# Fitting a nanobody to ferrous iron transport protein A

A glycine sits at the heart of this site on bacterial ferrous iron transport protein A, in the turn between a strand and a helix. With no side chain, it leaves the backbone around it open to a binder.

The target sequence: MMTISLIKLHEGDEAKVESIAAGKDATKRLYEMGLNTKARISVLKNDFGPVLASVNGNKIAIGRGLAEKVMVQKTEKEEGNRDE

The starting binder, a nanobody (VHH): EVQLVESGGGLVQAGGSLRLSCAASGFLFSDYLTTWYRQAPGKEREWVAAIEIVDITSYADSVKGRFTISRDNSKNTVYLQMNSLKPEDTAVYYCNVLRNAIGAPIEDYWGQGTQVTVSS

Folding the sequences together gives this model.
Amino acid sequence: MMTISLIKLHEGDEAKVESIAAGKDATKRLYEMGLNTKARISVLKNDFGPVLASVNGNKIAIGRGLAEKVMVQKTEKEEGNRDE
Amino acid sequence: EVQLVESGGGLVQAGGSLRLSCAASGFLFSDYLTTWYRQAPGKEREWVAAIEIVDITSYADSVKGRFTISRDNSKNTVYLQMNSLKPEDTAVYYCNVLRNAIGAPIEDYWGQGTQVTVSS
């Protein structure tokens, strides 16, 4: 089980939010952006500046300071929507 | 109409200080992620520092301990205090703002840039 900061993910990575390692105001802001526990994240860009991500299907930009505080579990891309 | 105006650039000797300003009209900085970038001739644009709508700040490794980003909501202005400047800090500095809300398009605005030149 590997929990890492969102800032460490790369373009194309998918993950679920495990926890927010931040104070009250930052946690509230992250929840307002959809980054609650169990939210699904797909990283669209993480090269410079803000992390661009799809959160529950909505595109958002997450500043690196906030993104650093989002602890996620990186997920495999075959989460039960394939017939095998 | 949304406008961003950077100011405070100039020529300074190495070891010196400058404070850049990014003044906004048409929106409130308290609703936006604000980021400073810089670009030297012939190089890719480089992320420098950011301030969230909460009090969280972040910095590129190359400027940590020397640069400080801050926001004055009463003046609707974001600042970049640059201390211990090095010739490597020479670049055009750009202010960028991003706003997003669930279910809405990302708003992305840039200023015109302000030149910082650090001589040895």
């Amino acid at each position: 089980m590997m929990t890492i900061s969102l800032i460490k993910l790369h373009e194309g990575d998918e993950a679920k939010v495990e926890s927010i390692a931040a104070g009250k105001d930052a946690t509230k802001r992250l929840y307002e952006m959809g980054l609650n526990t169990k939210a699904r994240i797909s990283v669209l860009k993480n090269d410079f500046g803000p992390v661009l991500a799809s959160v529950n299907g909505n595109k958002i930009a997450i500043g690196r300071g906030l993104a650093e505080k989002v602890m996620v579990q990186k997920t495999e891309k075959e989460e039960g929507n394939r017939d095998e | 109409e949304v406008q961003l105006v950077e100011s405070g650039g100039g020529l300074v000797q190495a070891g010196g200080s400058l404070r850049l300003s990014c003044a906004a009209s048409g929106f409130l900085f308290s609703d936006y992620l604000t980021t400073w970038y810089r670009q030297a001739p012939g190089k890719e644009r480089e992320w420098v520092a950011a301030i969230e709508i909460v009090d969280i700040t972040s910095y590129a490794d190359s400027v940590k301990g020397r640069f400080t980003i801050s926001r004055d909501n009463s003046k609707n202005t974001v600042y970049l205090q640059m201390n211990s400047l090095k010739p490597e800090d020479t670049a055009v500095y750009y202010c960028n703002v991003l706003r997003n809300a669930i279910g809405a398009p990302i708003e992305d605005y840039w200023g015109q840039g302000t030149q910082v030149t650090v001589s040895s």

All structures and outcomes here come from a structural model, so they are plausible predictions that no experiment has checked. Residues are numbered sequentially along each chain, not by an antibody scheme.

At the start, the binder's CDR1 rests on target Pro50 and Gly63, and CDR2 meets the helices carrying target Arg29 and Leu66. CDR3 lies along the strand at target Ile60 and Ala61, while framework Trp47 covers target Phe48, Gly49 and Arg64. Each step makes one or more swaps in the parent sequence, meaning the best design so far.

## Asp108Glu

What comes of lengthening CDR3's Asp108, which has no steady contact with the target, to glutamate?

The predicted effect is positive, and the swap joins the parent sequence. Glu108 makes no steady contact either, and binder Ile102 leaves target Met33, so the contacts do not explain the gain.

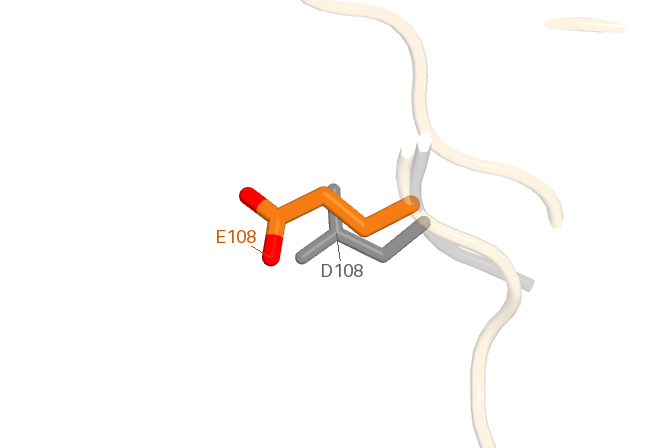
Asp108Glu, with the old side chain gray and the new one orange; target residues, blue in these close-ups, are too distant to be drawn here. These views use one predicted model apiece and draw its polar contacts as dashes; a bond that most other predictions lack is treated as absent in the text.

## Glu52Arg

Glu52 in CDR2 lies against target Gly63 and Leu66. How does arginine fare there?

It ranks far lower and is dropped. The model finds no reliable placement for the binder. The first turn of a helix exposes backbone NH groups that suit a negative charge, so a long, positive side chain is probably a poor match.

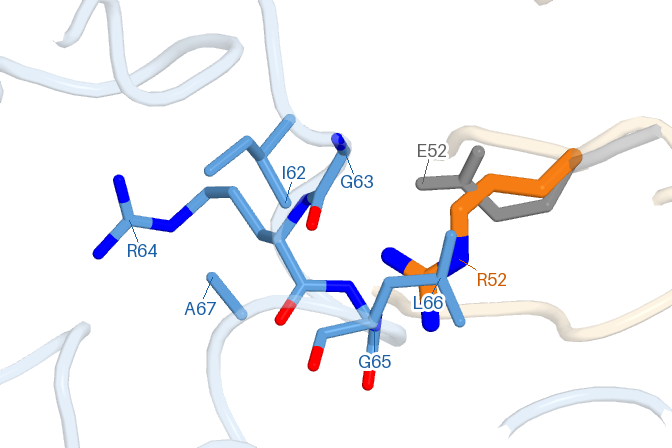
Glu52Arg, laid onto the parent's pose, beside target Ile62 through Ala67.

## Glu52Trp

What if tryptophan takes binder Glu52's place against target Gly63 and Leu66?

This swap is predicted to weaken binding greatly, and glutamate stays. Again the binder's position is uncertain. Tryptophan is neutral, so positive charge cannot be the only problem here; bulk and the loss of the acid may both matter.

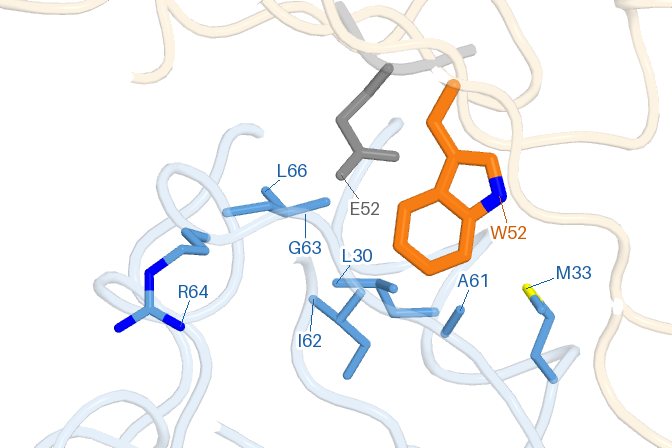
Glu52Trp among target residues including Leu30, Met33, Gly63 and Leu66.

## Glu52Asp + Leu98Val + Asn100Tyr

Binder Glu52 touches target Gly63 and Leu66. In CDR3, Leu98 touches target Pro50, and Asn100 meets target Ile60 and Ala61, hydrogen bonding to the latter's backbone. What do aspartate, valine and tyrosine do in their places?

The rank is about the same, so the parent sequence stands. The binder shifts, with Asp52 on target Leu66, Val98 on target Ala61, and Tyr100 keeping the asparagine's contacts. Binder Ser30 and Ile53 gain backbone hydrogen bonds to target Arg29, while binder Ile106 leaves the strand. These gains and losses may cancel.

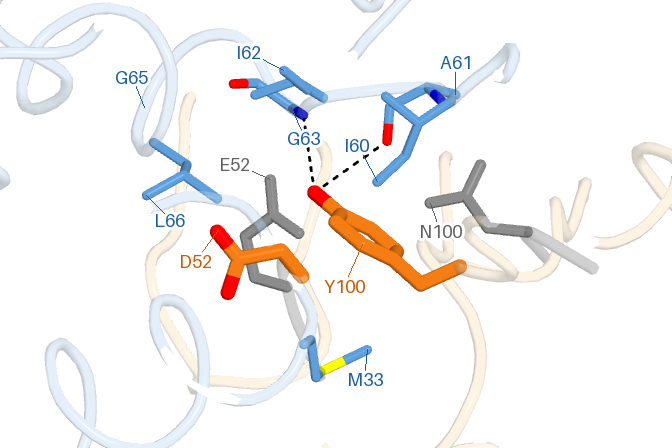
Asn100Tyr and Glu52Asp, with target residues including Ile60, Ala61, Gly63 and Leu66.

## Leu33Val + Ile56Pro + Asn100Asp

Binder Leu33 covers target Pro50 and Gly63, binder Ile56 covers target Gly65 and Lys69, and binder Asn100 holds target Ile60 and Ala61. What follows when they become valine, proline and aspartate?

The result is a far poorer predicted binder and is set aside. It settles into no dependable pose. With a contact altered in every CDR, no single swap can be blamed.

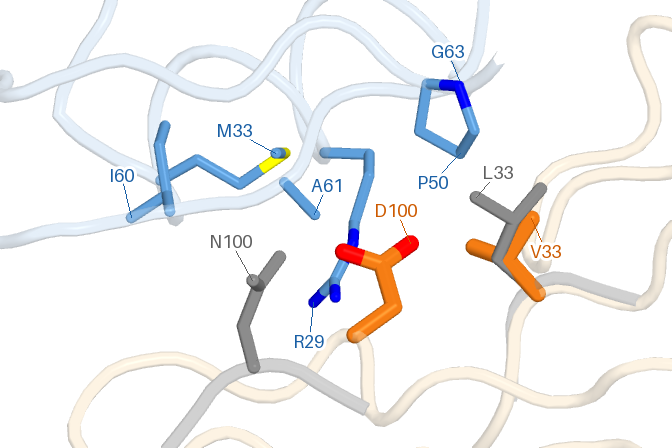
Asn100Asp and Leu33Val, laid onto the parent's pose, near target Arg29, Pro50, Ala61 and Gly63.

## Ile56Leu + Ser58Arg

In CDR2, Ile56 sits on target Gly65 and Lys69, and Ser58 grazes target Arg64 and Gly65. How do leucine and arginine compare?

The predicted effect is strongly negative, and neither is kept. The model cannot place this binder with confidence. A new arginine could crowd or repel target Arg64, although this step alone cannot separate the swaps.

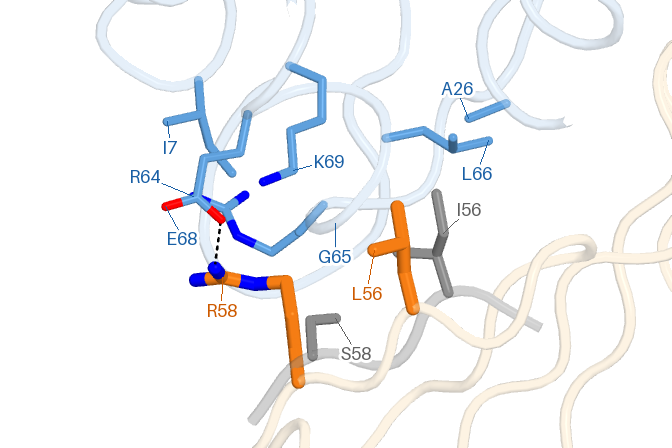
Ile56Leu + Ser58Arg, with target residues including Arg64, Gly65, Glu68 and Lys69.

## Ile53Val

Ile53 in CDR2 only brushes target Arg29. What does trimming it to valine do?

It is predicted to strengthen binding and is carried forward. Val53 rests more fully on target Arg29, and binder Glu52 gains a hydrogen bond to the backbone of target Gly65. The smaller side chain may let the loop seat more closely against the start of the helix.

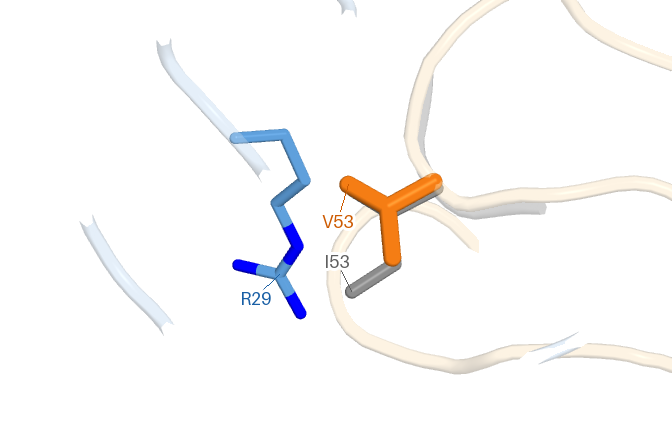
Ile53Val beside target Arg29.

## Leu33Met

How does methionine do in place of CDR1's Leu33, which lies over target Pro50 and Gly63?

Predicted binding is essentially unchanged, and leucine stays. The methionine covers the same residues, though binder Glu52 loses its hydrogen bonds to the backbone of target Gly65 and Leu66. A flexible, nonpolar chain of similar size seems an adequate substitute.

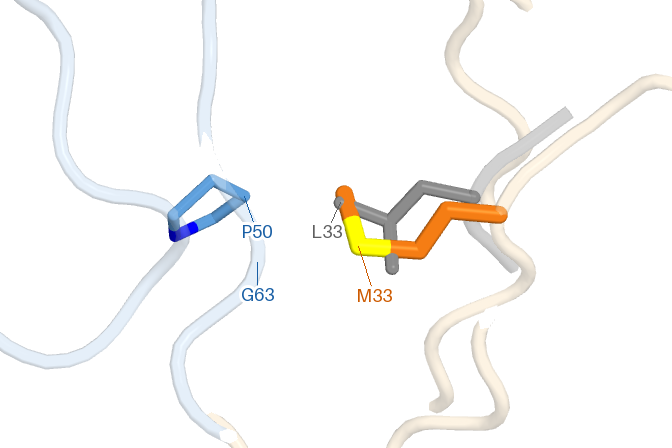
The binder's Leu33Met against target Pro50 and Gly63.

## Ser58Val + Asn100Asp

Binder Ser58 skims target Arg64 and Gly65, while binder Asn100 lies on target Ile60 and Ala61 and bonds to that strand's backbone. What happens with valine and aspartate?

The pair ranks lower and is discarded. Val58 just reaches target Gly65. Asp100 forms a salt bridge with target Arg29 and touches target Met33, but gives up the strand, and binder Ile106 loses target Ala61. The salt bridge may be a poor trade for the strand contacts, though the valine could also contribute.

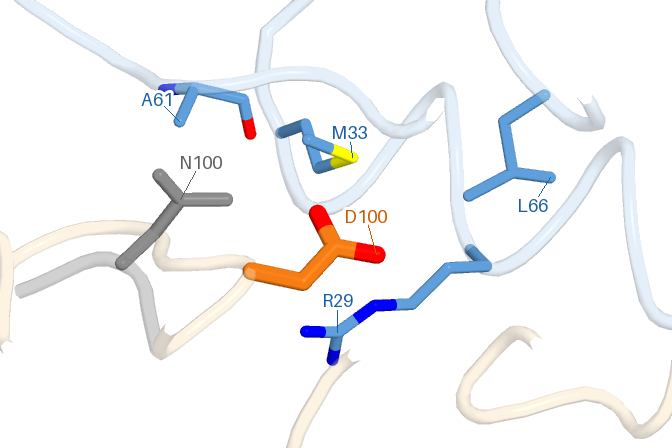
Asn100Asp, with the old binder laid onto the new pose, near target Arg29, Met33, Ala61 and Leu66.

## Phe29Leu + Ala101Arg

Neither Phe29 in CDR1 nor Ala101 in CDR3 keeps a steady contact with the target. What is the effect of leucine and arginine there?

Together they give a better predicted binder, which becomes the parent sequence. Neither new residue engages the target steadily, so the contacts reveal neither the cause nor which swap matters.

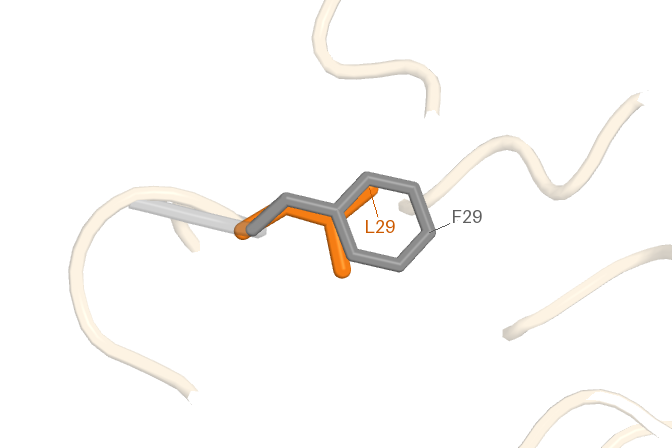
The binder's Phe29Leu, with no target residue near enough to draw.

## Ile56Glu

Binder Ile56 lies on target Gly65 and Lys69. What does glutamate do at this spot?

It is predicted to weaken binding sharply, so isoleucine remains. Yet Glu56 keeps both contacts and adds a salt bridge to target Lys69, and binder Glu52 gains a hydrogen bond to the backbone of target Gly63. Stripping water from a second acid near Glu52 may cost more than these bonds repay.

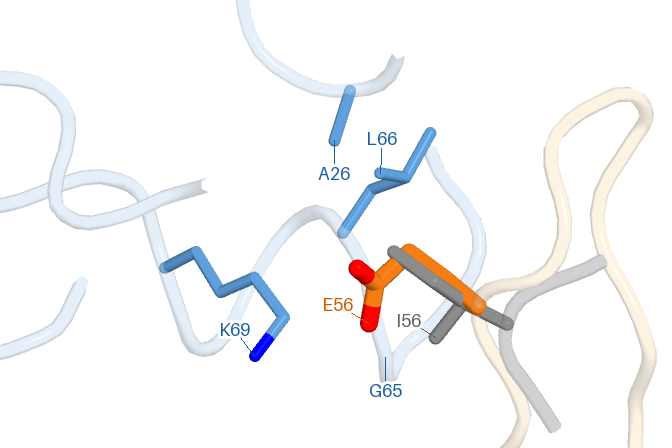
Ile56Glu with target Ala26, Gly65, Leu66 and Lys69.

## Ala104Arg

Ala104 in CDR3 has no lasting partner on the target. What if it becomes arginine?

The predicted effect is about neutral, and the swap is not taken up. Arg104 finds no steady partner either and probably faces solvent.

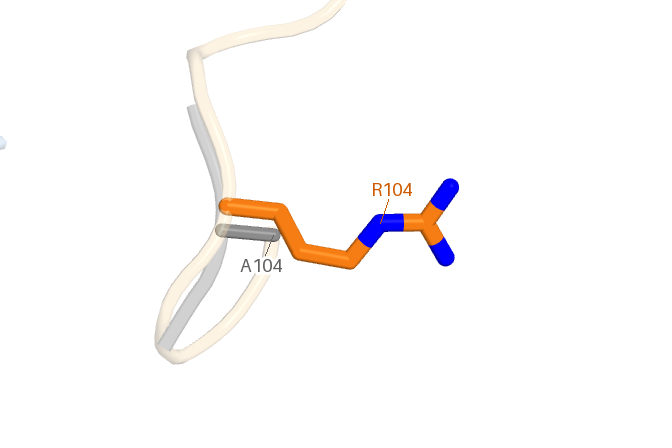
Ala104Arg, with no target residue close enough to show.

## Leu33Val + Glu52Met

Binder Leu33 touches target Pro50 and Gly63, and binder Glu52 touches target Gly63 and Leu66, bonding to the latter's backbone. How do valine and methionine fare?

The design ranks far lower, leaving the parent sequence as it is. No trustworthy pose emerges. Methionine has roughly glutamate's length but no carboxylate, which fits a need for an acid here. However, Leu33Val also appears in an earlier large loss and is never tested alone.

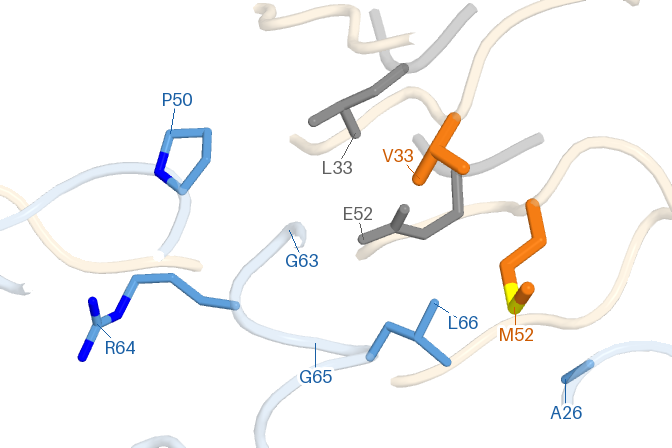
Glu52Met and Leu33Val, with target residues including Pro50, Gly63, Gly65 and Leu66.

## Leu33Phe

What happens when a phenylalanine ring replaces binder Leu33 over target Pro50 and Gly63?

This makes a much poorer predicted binder, and leucine is retained. Phe33 keeps both contacts and also reaches target Ala61, so lost contact is not the explanation. Since methionine is tolerated, the rigid, wide ring may fit badly this close to the target's backbone.

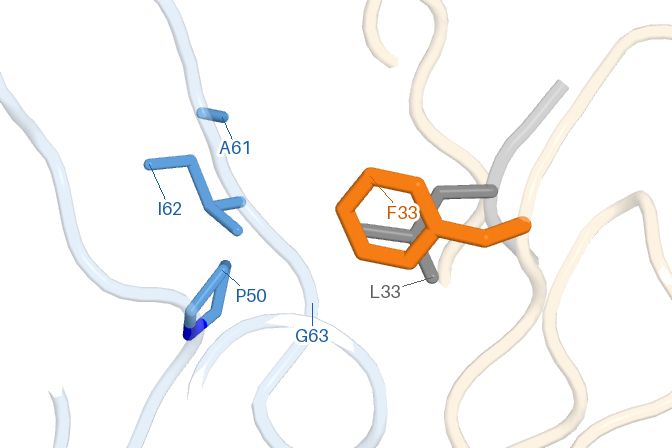
Leu33Phe with target Pro50, Ala61, Ile62 and Gly63.

## Ile56Leu

How does leucine do as the only swap, replacing binder Ile56 on target Gly65 and Lys69?

It ranks about level with the parent sequence, which is kept. Leu56 stays on target Gly65 and trades target Lys69 for Leu66, so either nonpolar shape seems to serve. This points to Ser58Arg as the likely cause of the loss with Ile56Leu + Ser58Arg, although the parent has changed since then.

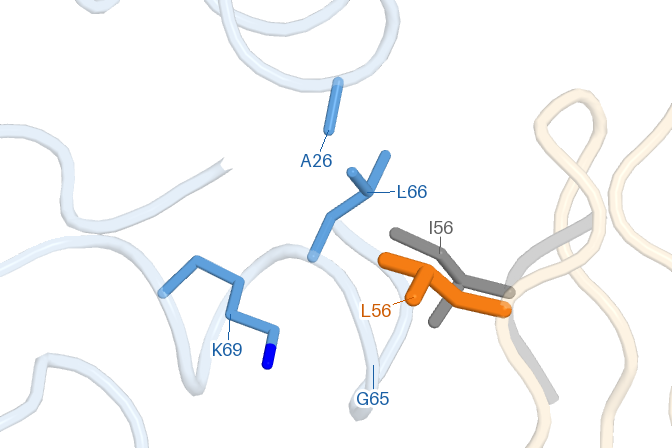
Ile56Leu with target Ala26, Gly65, Leu66 and Lys69.

## Glu52Asp + Leu98Asn

Binder Glu52 meets target Gly63 and bonds to the backbone of target Leu66, while binder Leu98 rests on target Pro50. What do aspartate and asparagine bring?

The predicted effect is negative, and both are left behind. The binder shifts: Asp52 bonds to the backbone of target Gly63, and Asn98 moves to target Ala61. Binder Val53, Val54 and Asn100 lose target Arg29, Asp25 and Ile60 respectively, though the valines find target Met33 and Leu30. Because Asp52 is tolerated in an earlier combination, the polar Asn98 may be the costlier swap, but neither is isolated.

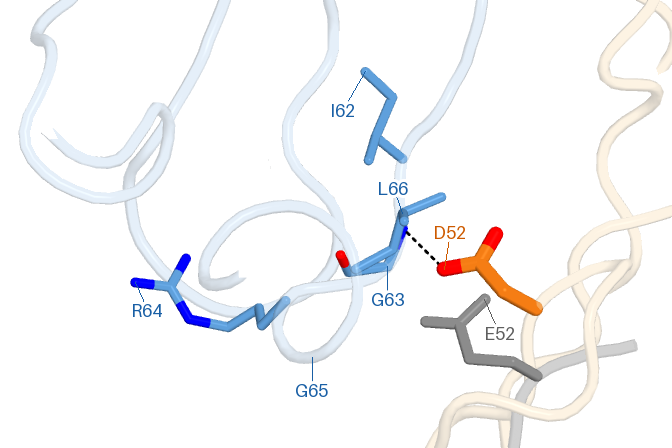
Glu52Asp beside target Ile62 through Leu66.

## Leu28Thr + Asp55Gly + Gly103Arg

Leu28 in CDR1 and Asp55 in CDR2 have no steady target contact, and Gly103 in CDR3 lightly touches target Asn58. What comes of threonine, glycine and arginine in their places?

The design ranks higher, and all three enter the parent sequence. None of the new residues holds a steady contact, so the gain is unexplained at the interface. Loop shape or the more positive overall charge may play a part.

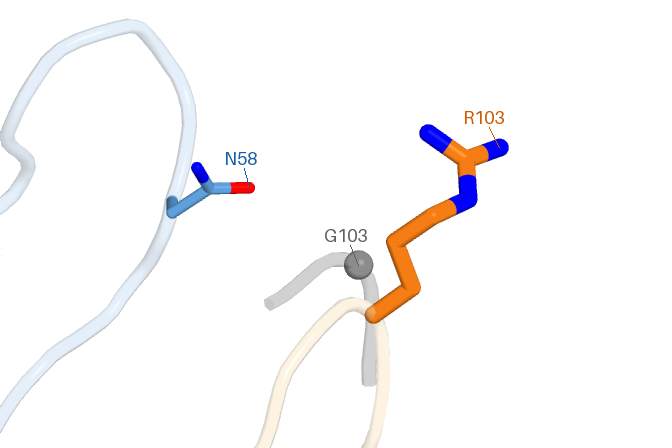
Gly103Arg near target Asn58.

## Ile106Trp

Ile106 in CDR3 lies along target Lys59, Ile60 and Ala61. How does tryptophan compare?

It is predicted to weaken binding and is not adopted. Trp106 keeps those contacts and adds target Leu52, so the contacts alone do not account for the loss. The large ring may sit less comfortably between loop and strand.

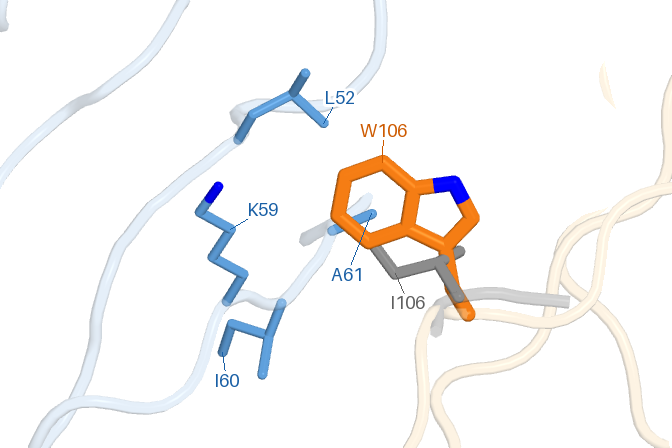
Ile106Trp with target Leu52, Lys59, Ile60 and Ala61.

## Which design ranks highest?

The best design carries Leu28Thr + Phe29Leu + Ile53Val + Asp55Gly + Ala101Arg + Gly103Arg + Asp108Glu.

Its sequence: EVQLVESGGGLVQAGGSLRLSCAASGFTLSDYLTTWYRQAPGKEREWVAAIEVVGITSYADSVKGRFTISRDNSKNTVYLQMNSLKPEDTAVYYCNVLRNRIRAPIEEYWGQGTQVTVSS

It ranks far higher than the start, and its interface is confidently predicted. Of the new residues, only Val53 steadily touches the target.

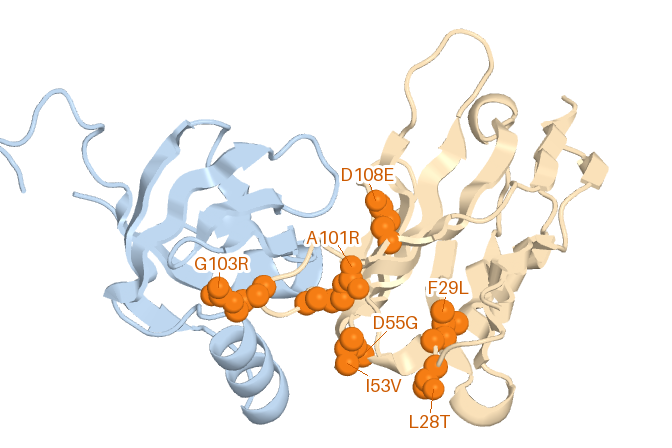
The final complex, with the target pale blue, the binder pale orange and the side chains that differ from the start as orange spheres.

## What does this target want from a binder?

The predictions favor an acid at binder position 52, where glutamate hydrogen bonds to the backbone of target Gly65 and Leu66 at the start of a helix. Around it they favor nonpolar side chains of modest size: leucine or methionine at binder 33 over target Pro50 and Gly63, valine at binder 53 on target Arg29, and isoleucine or leucine at binder 56 over target Gly65.

Binder Leu98, Asn100 and Ile106 hold the strand from target Lys59 to Ala61. Position 100 appears to need its hydrogen bond to the strand's backbone, which survives with tyrosine in one combination. Binder Trp47 and Val54 also carry the interface, but are never varied.

The predictions disfavor arginine or tryptophan at binder 52, the aromatic rings tried at 33 and 106, and glutamate at 56. With less certainty, they count against Val33, Pro56, Arg58, Asn98 and Asp100 in the binder, each seen only in combination. An added salt bridge or contact is no guarantee of stronger predicted binding here: the favored designs keep a compact core and mostly vary the loop residues around it.